Engineer: The surface our binder covers is a patch of helices and loops on an HTH hxlR-type domain-containing protein from Myxococcales bacterium SG8_38_1.

The target sequence is: MHRRSECPIAYGLDLFGDRWSLLIVRDIALRGKHNYCEFETAGEGIATNILASRLKHLVGLRIVEKVRDPEHGSKRIYRLTQKGIDLLPVILEIIVWSAKHDPESPVSKAFLRRATRDRAGLLAEMSDAASRA

The starting minibinder, 94 residues long, is: SREERLDKIREELFEFLKHAVHEIHRHHRKHHHGGFRHITAQELLFMLNIMDPKNLERYFEHYFRHYHHHHHDVRRYERRFRRLARRFKRIFHH

In silico complex, binder last:
Amino acid sequence: MHRRSECPIAYGLDLFGDRWSLLIVRDIALRGKHNYCEFETAGEGIATNILASRLKHLVGLRIVEKVRDPEHGSKRIYRLTQKGIDLLPVILEIIVWSAKHDPESPVSKAFLRRATRDRAGLLAEMSDAASRA
Amino acid sequence: SREERLDKIREELFEFLKHAVHEIHRHHRKHHHGGFRHITAQELLFMLNIMDPKNLERYFEHYFRHYHHHHHDVRRYERRFRRLARRFKRIFHH
């Protein structure tokens, strides 16, 4: 695909504008999930074939990579690449925006205060946790 | 207030889950070479601060069920988790 739009927003939508891609990135980065079974049980209701297709898509885009499990050398797990880690600021903005507009949001007020008062520190923690995953 | 009660139950869940996950992971590393990655304290904090209580409950019910046959304490951890999760849901919805 060589052109839908030169708009940088359109570029992002082409890569992760579906319902599932950012939720998978979130699960790897913030929920300690690394294998197919864990993603399947995330409670978002993703169908099995869609999950498989989305993981393949994210690997092909080099947002996600399969690597050797450091605790189980014969097994492979999914991790974020640096390209994937660079999506964490995007995910944080979605969390903050959603918490502002959704009266039923589960996001704690302490987290939102941290995002306002120490955004750089919060992003550093999110990135560090994601790199260790 | 509701926010204060939510902060308190999140804190109680954090300390409990940090202990339970640490104990399960410590025993599992010694006797098991496959399976789940250790859930860090930072990941627990993120889950408690941003996850819907129902999804948090499902996540850890699955986690504890996975370890039922590896450690007798896991059933005790699951029972205590259910009590705390019910309190969290009740406070969150009121």
């Amino acid at each position: 695909m060589h052109r839908r739009s030169e708009c940088p927003i359109a570029y992002g939508l082409d890569l992760f504008g579906d319902r599932w891609s950012l939720l998978i990135v979130r699960d790897i980065a913030l929920r300690g999930k690394h294998n197919y079974c864990e993603f399947e049980t995330a409670g978002e209701g993703i169908a099995t074939n869609i999950l498989a297709s989305r993981l393949k898509h994210l690997v092909g885009l080099r947002i996600v990579e399969k690597v050797r499990d450091p605790e189980h050398g014969s097994k492979r797990i999914y991790r974020l690449t640096q390209k994937g880690i660079d999506l964490l600021p995007v995910i944080l903005e979605i969390i903050v925006w959603s918490a502002k507009h959704d009266p039923e949001s589960p996001v704690s007020k302490a987290f939102l205060r941290r995002a306002t008062r120490d955004r750089a520190g919060l992003l550093a923690e999110m990135s560090d946790a994601a790199s260790r995953a | 207030s509701r926010e204060e009660r939510l902060d308190k139950i999140r804190e109680e869940l954090f300390e409990f889950l940090k202990h339970a996950v640490h104990e399960i992971h410590r025993h599992h590393r010694k006797h098991h070479h496959g399976g789940f990655r250790h859930i860090t304290a930072q990941e627990l904090l993120f889950m408690l601060n941003i996850m819907d209580p129902k999804n948090l409950e499902r996540y850890f019910e699955h986690y504890f069920r996975h370890y039922h046959h590896h450690h007798h304490d896991v059933r005790r951890y699951e029972r205590r988790f259910r009590r705390l999760a019910r309190r969290f849901k009740r406070i969150f919805h009121h």

How do they meet?

Analyst: The binder's second helix lies against target L30, R31, F111 and their neighbours, with its other helices and loops touching nearby. All structures and outcomes here are computed predictions, with no laboratory measurement behind them.

Engineer: Take the starting design as the current lead. Would R37S help or hurt the interaction?

Analyst: Hurt, and badly, by prediction. In a binder loop, R37 rests against target G32, H34 and A133 and hydrogen-bonds to H34. Serine bonds instead to target E38 and the G32 backbone, and the binder shifts. Some contacts form elsewhere, but binder F36 leaves target E38, and binder F46 leaves target E125 and M126. The long arginine probably helps hold the binder in place.

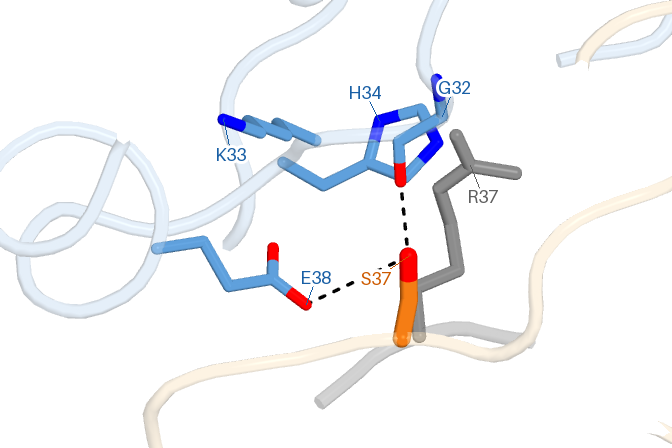
R37S near target G32, H34 and E38, with the old binder overlaid on the new pose, the old side chain gray, the new one orange and target residues blue. Throughout, dashed lines are the polar contacts of just the one model drawn; some don't hold up in repeat predictions, and the text doesn't count them.

Engineer: True or false: compared with the current lead, R29I changes binding very little.

Analyst: False; predicted binding deteriorates. R29, in the binder's first helix, only grazes target E71, and isoleucine makes no lasting contact. Losing a positive charge near that glutamate may be the cost.

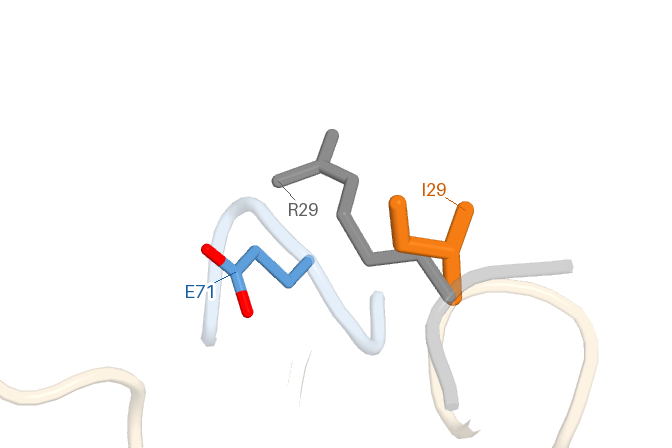
R29I beside target E71.

Engineer: Should I expect N49E to leave binding intact, or change it?

Analyst: Expect it to stay intact. On the second helix, glutamate keeps asparagine's hydrogen bonding to target S108 and its contact with F111, though some packing is lost. Part of that bonding runs backbone to backbone, which may explain the tolerance. The change is not kept.

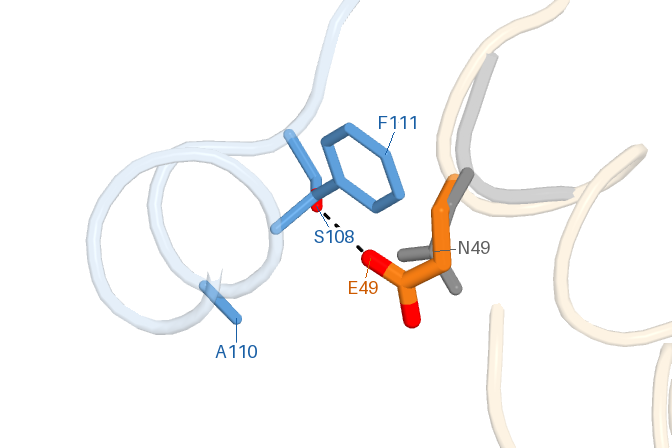
N49E with target S108, A110 and F111.

Engineer: If we introduced H33L, should we expect the binder to improve?

Analyst: No, expect a steep decline. This loop histidine merely brushes target H72, yet with leucine the binder cannot be placed reliably. So faint a contact doesn't explain the loss.

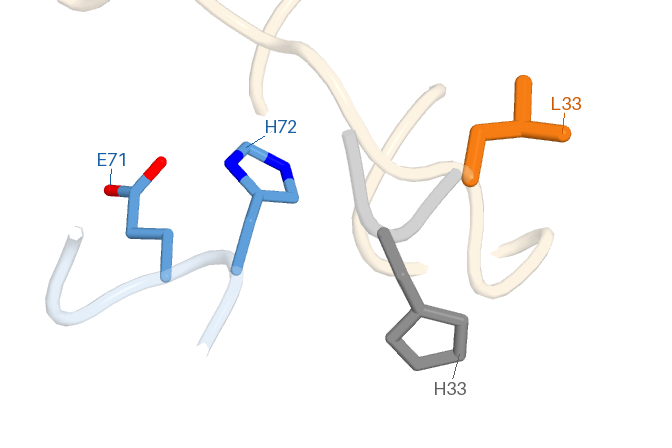
H33L overlaid on the earlier pose, near target E71 and H72.

Engineer: Would M47R help or hurt?

Analyst: It is predicted to hurt. M47, on the second helix, lies against target R31. Arginine does too, but brings positive charge close to target R31 and K33, so repulsion is plausible. Among other rearrangements, binder Y59 loses its hydrogen bond to the target's R31 backbone.

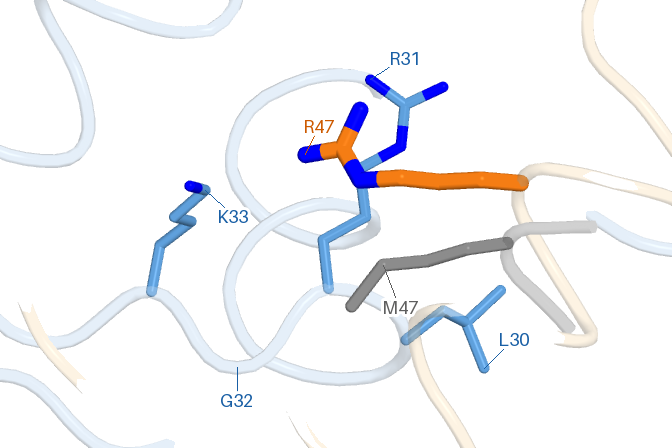
M47R facing target L30, R31, G32 and K33.

Engineer: True or false: T40W makes little difference to binding.

Analyst: False; modelled binding deteriorates sharply. This loop threonine has no stable contact with the target, and the tryptophan variant has no dependable docked position. The loop may not accommodate such a large ring, but the contacts cannot settle that.

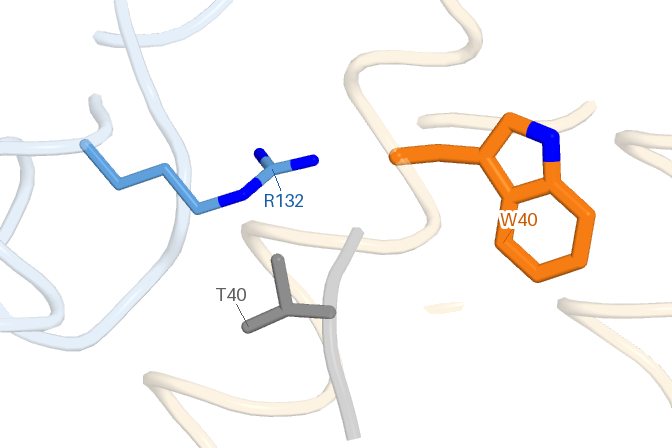
T40W overlaid on the earlier pose, near target R132.

Engineer: Should M47Y leave binding intact, or change it?

Analyst: Change it, much for the worse, the prediction says. Methionine sits against target R31, whereas tyrosine leaves the binder's placement uncertain. Taken with the arginine step, this suggests the site suits a slim, flexible, uncharged side chain.

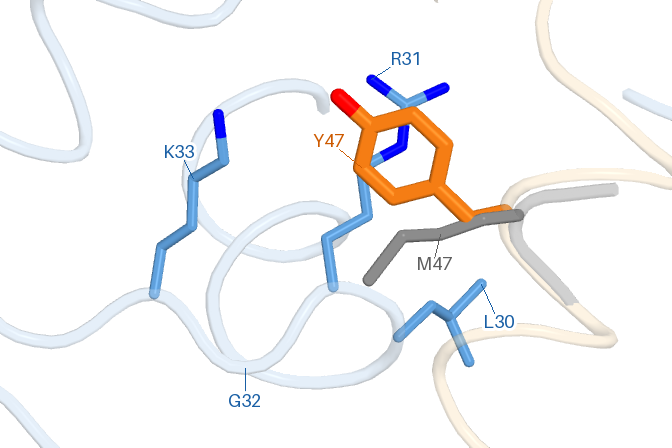
M47Y with target L30, R31, G32 and K33.

Engineer: If we introduced D52S, should we expect an improvement?

Analyst: Yes, improvement is expected. In the loop after the second helix, both aspartate and serine touch target P106, and elsewhere binder Q42 stops packing against target E125. The contacts don't account for the gain, though a small neutral group may cost less to shield from water beside proline than a charged one. D52S joins the current lead.

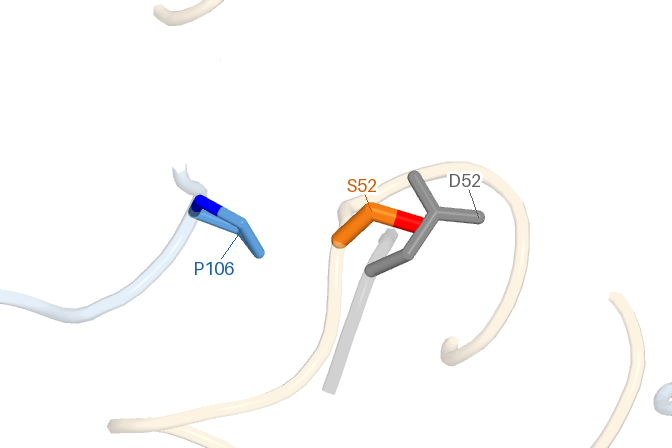
D52S next to target P106.

Engineer: On top of that, would E43Q help or hurt?

Analyst: Help, according to the prediction. This second-helix position keeps its contact with target L30 and gains a hydrogen bond to the target's A29 backbone. Glutamine's amide can donate a hydrogen to a backbone carbonyl, which charged glutamate cannot, and that likely contributes. Binder Y59 also settles against target R31. The current lead now carries D52S and E43Q.

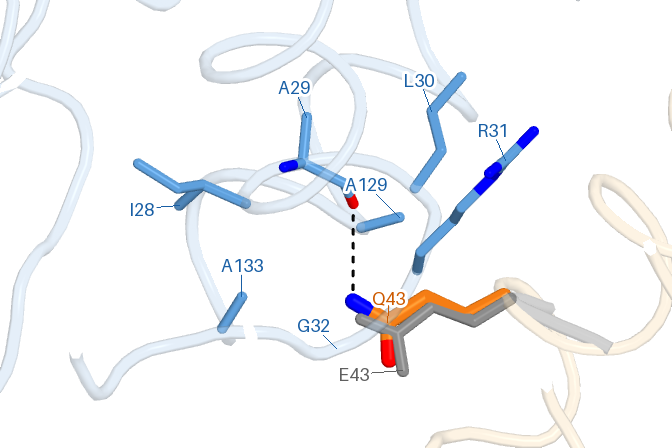
E43Q among target residues including A29, L30 and R31.

Engineer: True or false: against that lead, H38R changes binding very little.

Analyst: True, as modelled. The loop histidine has no persistent target partner, while arginine forms a salt bridge with target E71. Water competes for exposed charges, which may be why the new pair brings no clear benefit. The lead keeps H38.

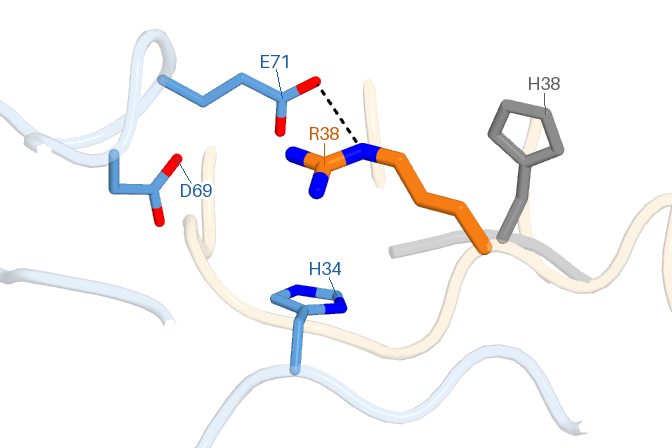
H38R with target H34, D69 and E71.

Engineer: Should I expect F36R to preserve binding, or alter it?

Analyst: Expect it preserved. In the current lead, this loop phenylalanine only skims target N35 and E38, and arginine just skims E38. Neither seems to contribute much, and F36 stays.

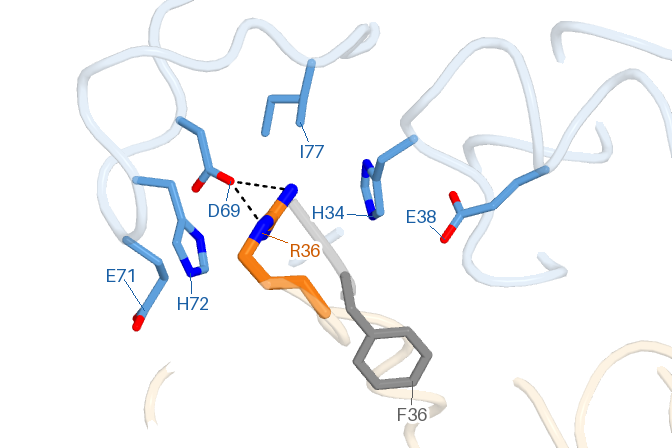
F36R near target residues including H34, E38 and E71.

Engineer: With F46P, should we expect the binder to improve?

Analyst: No, expect a decline. From the second helix, F46 nestles among target L30, F111, L122, E125 and M126, and proline holds none of those contacts. It presumably leaves this largely hydrophobic pocket empty, and, lacking a backbone amide hydrogen, may also disturb the helix.

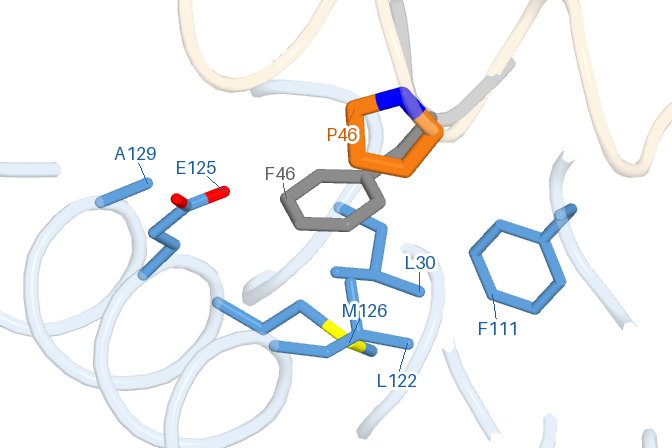
F46P with target L30, F111, L122, E125, M126 and A129.

Engineer: Would I50L help or hurt the interaction?

Analyst: Neither, really, in the prediction. Isoleucine on the second helix contacts target I95 and F111, and leucine reaches V107 as well. The two are alike in size and greasiness, so either appears to serve. The lead retains I50.

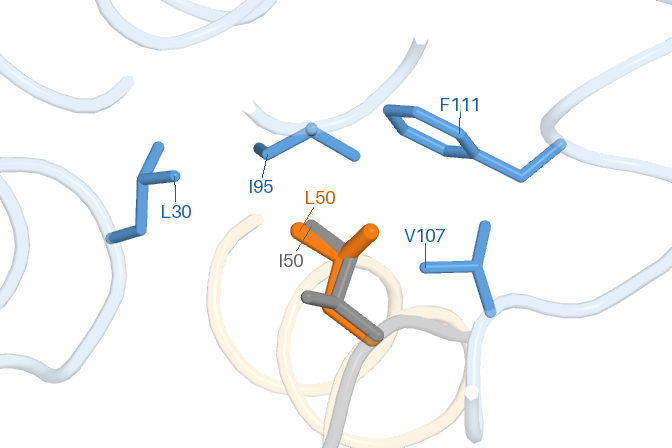
I50L with target L30, I95, V107 and F111.

Engineer: True or false: H94E has little effect on binding.

Analyst: True; computed binding is about the same. This is the binder's C-terminal residue, and neither histidine nor glutamate steadily engages the target. The change is set aside.

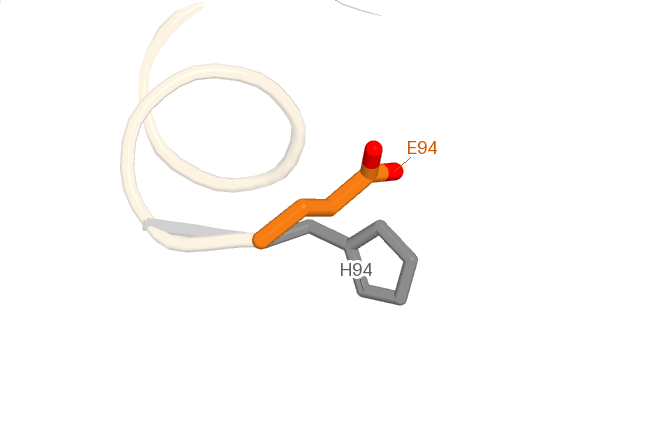
H94E, with no target residue close enough to draw.

Engineer: Should I expect binding to stay intact with R10S, or change?

Analyst: Expect a change for the worse. From the first helix, R10 hydrogen-bonds to the backbone of target P106 and leans on S108. Serine does neither, apparently being too short, and binder N49 also loses its packing against target S108.

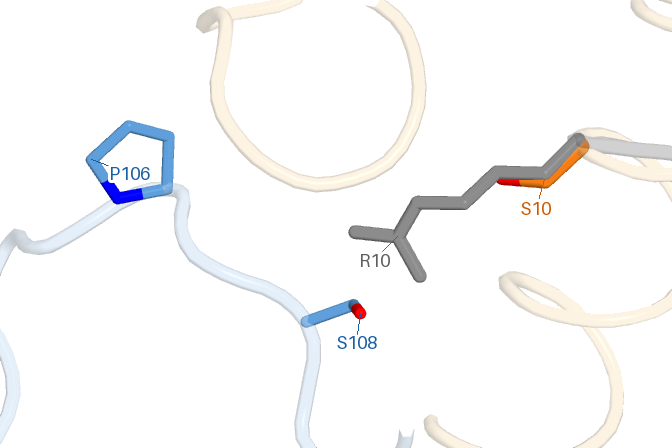
R10S with target P106 and S108.

Engineer: If we introduced H33D, should the binder improve?

Analyst: No, expect no meaningful change. The loop histidine lightly touches target H72 and K75, and aspartate grazes only H72. Since leucine fares so poorly here, the loop may prefer a polar residue, although that step starts from a different lead. H33 stays.

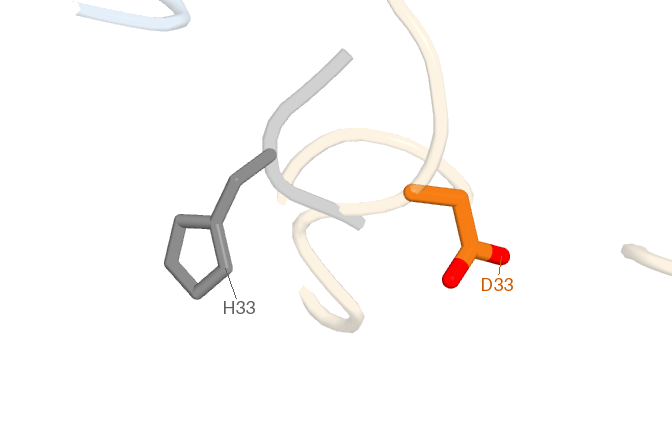
H33D with the old binder overlaid on the new pose and no target residue near enough to draw.

Engineer: Would H62Q help or hurt?

Analyst: Neither, going by the prediction. On the third helix, histidine touches and hydrogen-bonds to target T41. Glutamine also touches it and bonds to its backbone, so one polar side chain seems to stand in for the other. The lead is unchanged.

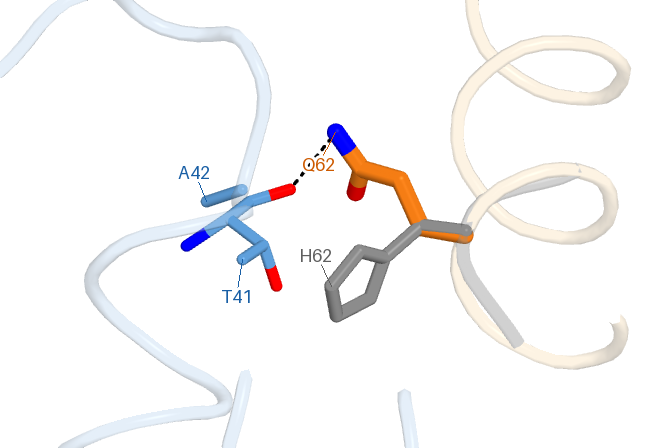
H62Q with target T41 and A42.

Engineer: Which design comes out best overall?

Analyst: The one carrying D52S and E43Q. Its predicted binding is far better than the starting design's, and its interface is modelled with confidence.

Its sequence is: SREERLDKIREELFEFLKHAVHEIHRHHRKHHHGGFRHITAQQLLFMLNIMSPKNLERYFEHYFRHYHHHHHDVRRYERRFRRLARRFKRIFHH

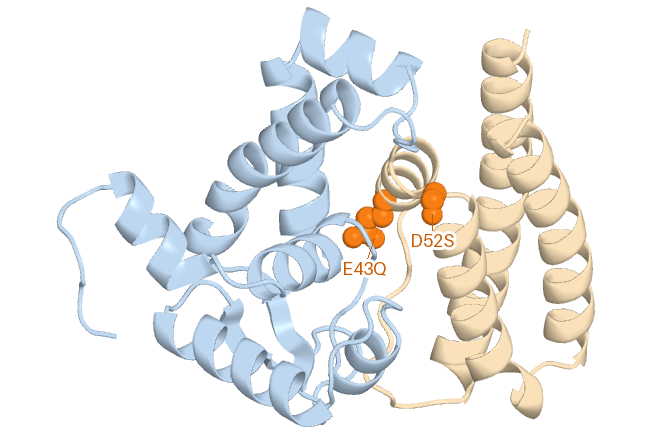
The whole final complex, with the target pale blue, the binder pale orange and the changed binder side chains Q43 and S52 as orange spheres.

Engineer: So what does this target want from a binder?

Analyst: The predictions favor a hydrophobic centre on the binder's second helix: a large ring at 46 against target L30, F111, L122 and M126, and isoleucine or leucine at 50 against target I95 and F111. Around it they favor hydrogen bonds to the target's backbone, from binder Q43 to A29, Y59 to R31, the long R10 to P106, and the main chain at 49 to S108. They also favor arginine at binder position 37 against target H34, methionine at 47, serine over aspartate at 52, and histidine or glutamine at 62.

They argue against shortening binder R10 or R37, and against proline at 46, isoleucine at 29, leucine at 33 or tryptophan at 40. At 47, beside target R31, they disfavor both a positive charge and a bulky ring. An added contact, such as the salt bridge from binder position 38, need not improve predicted binding.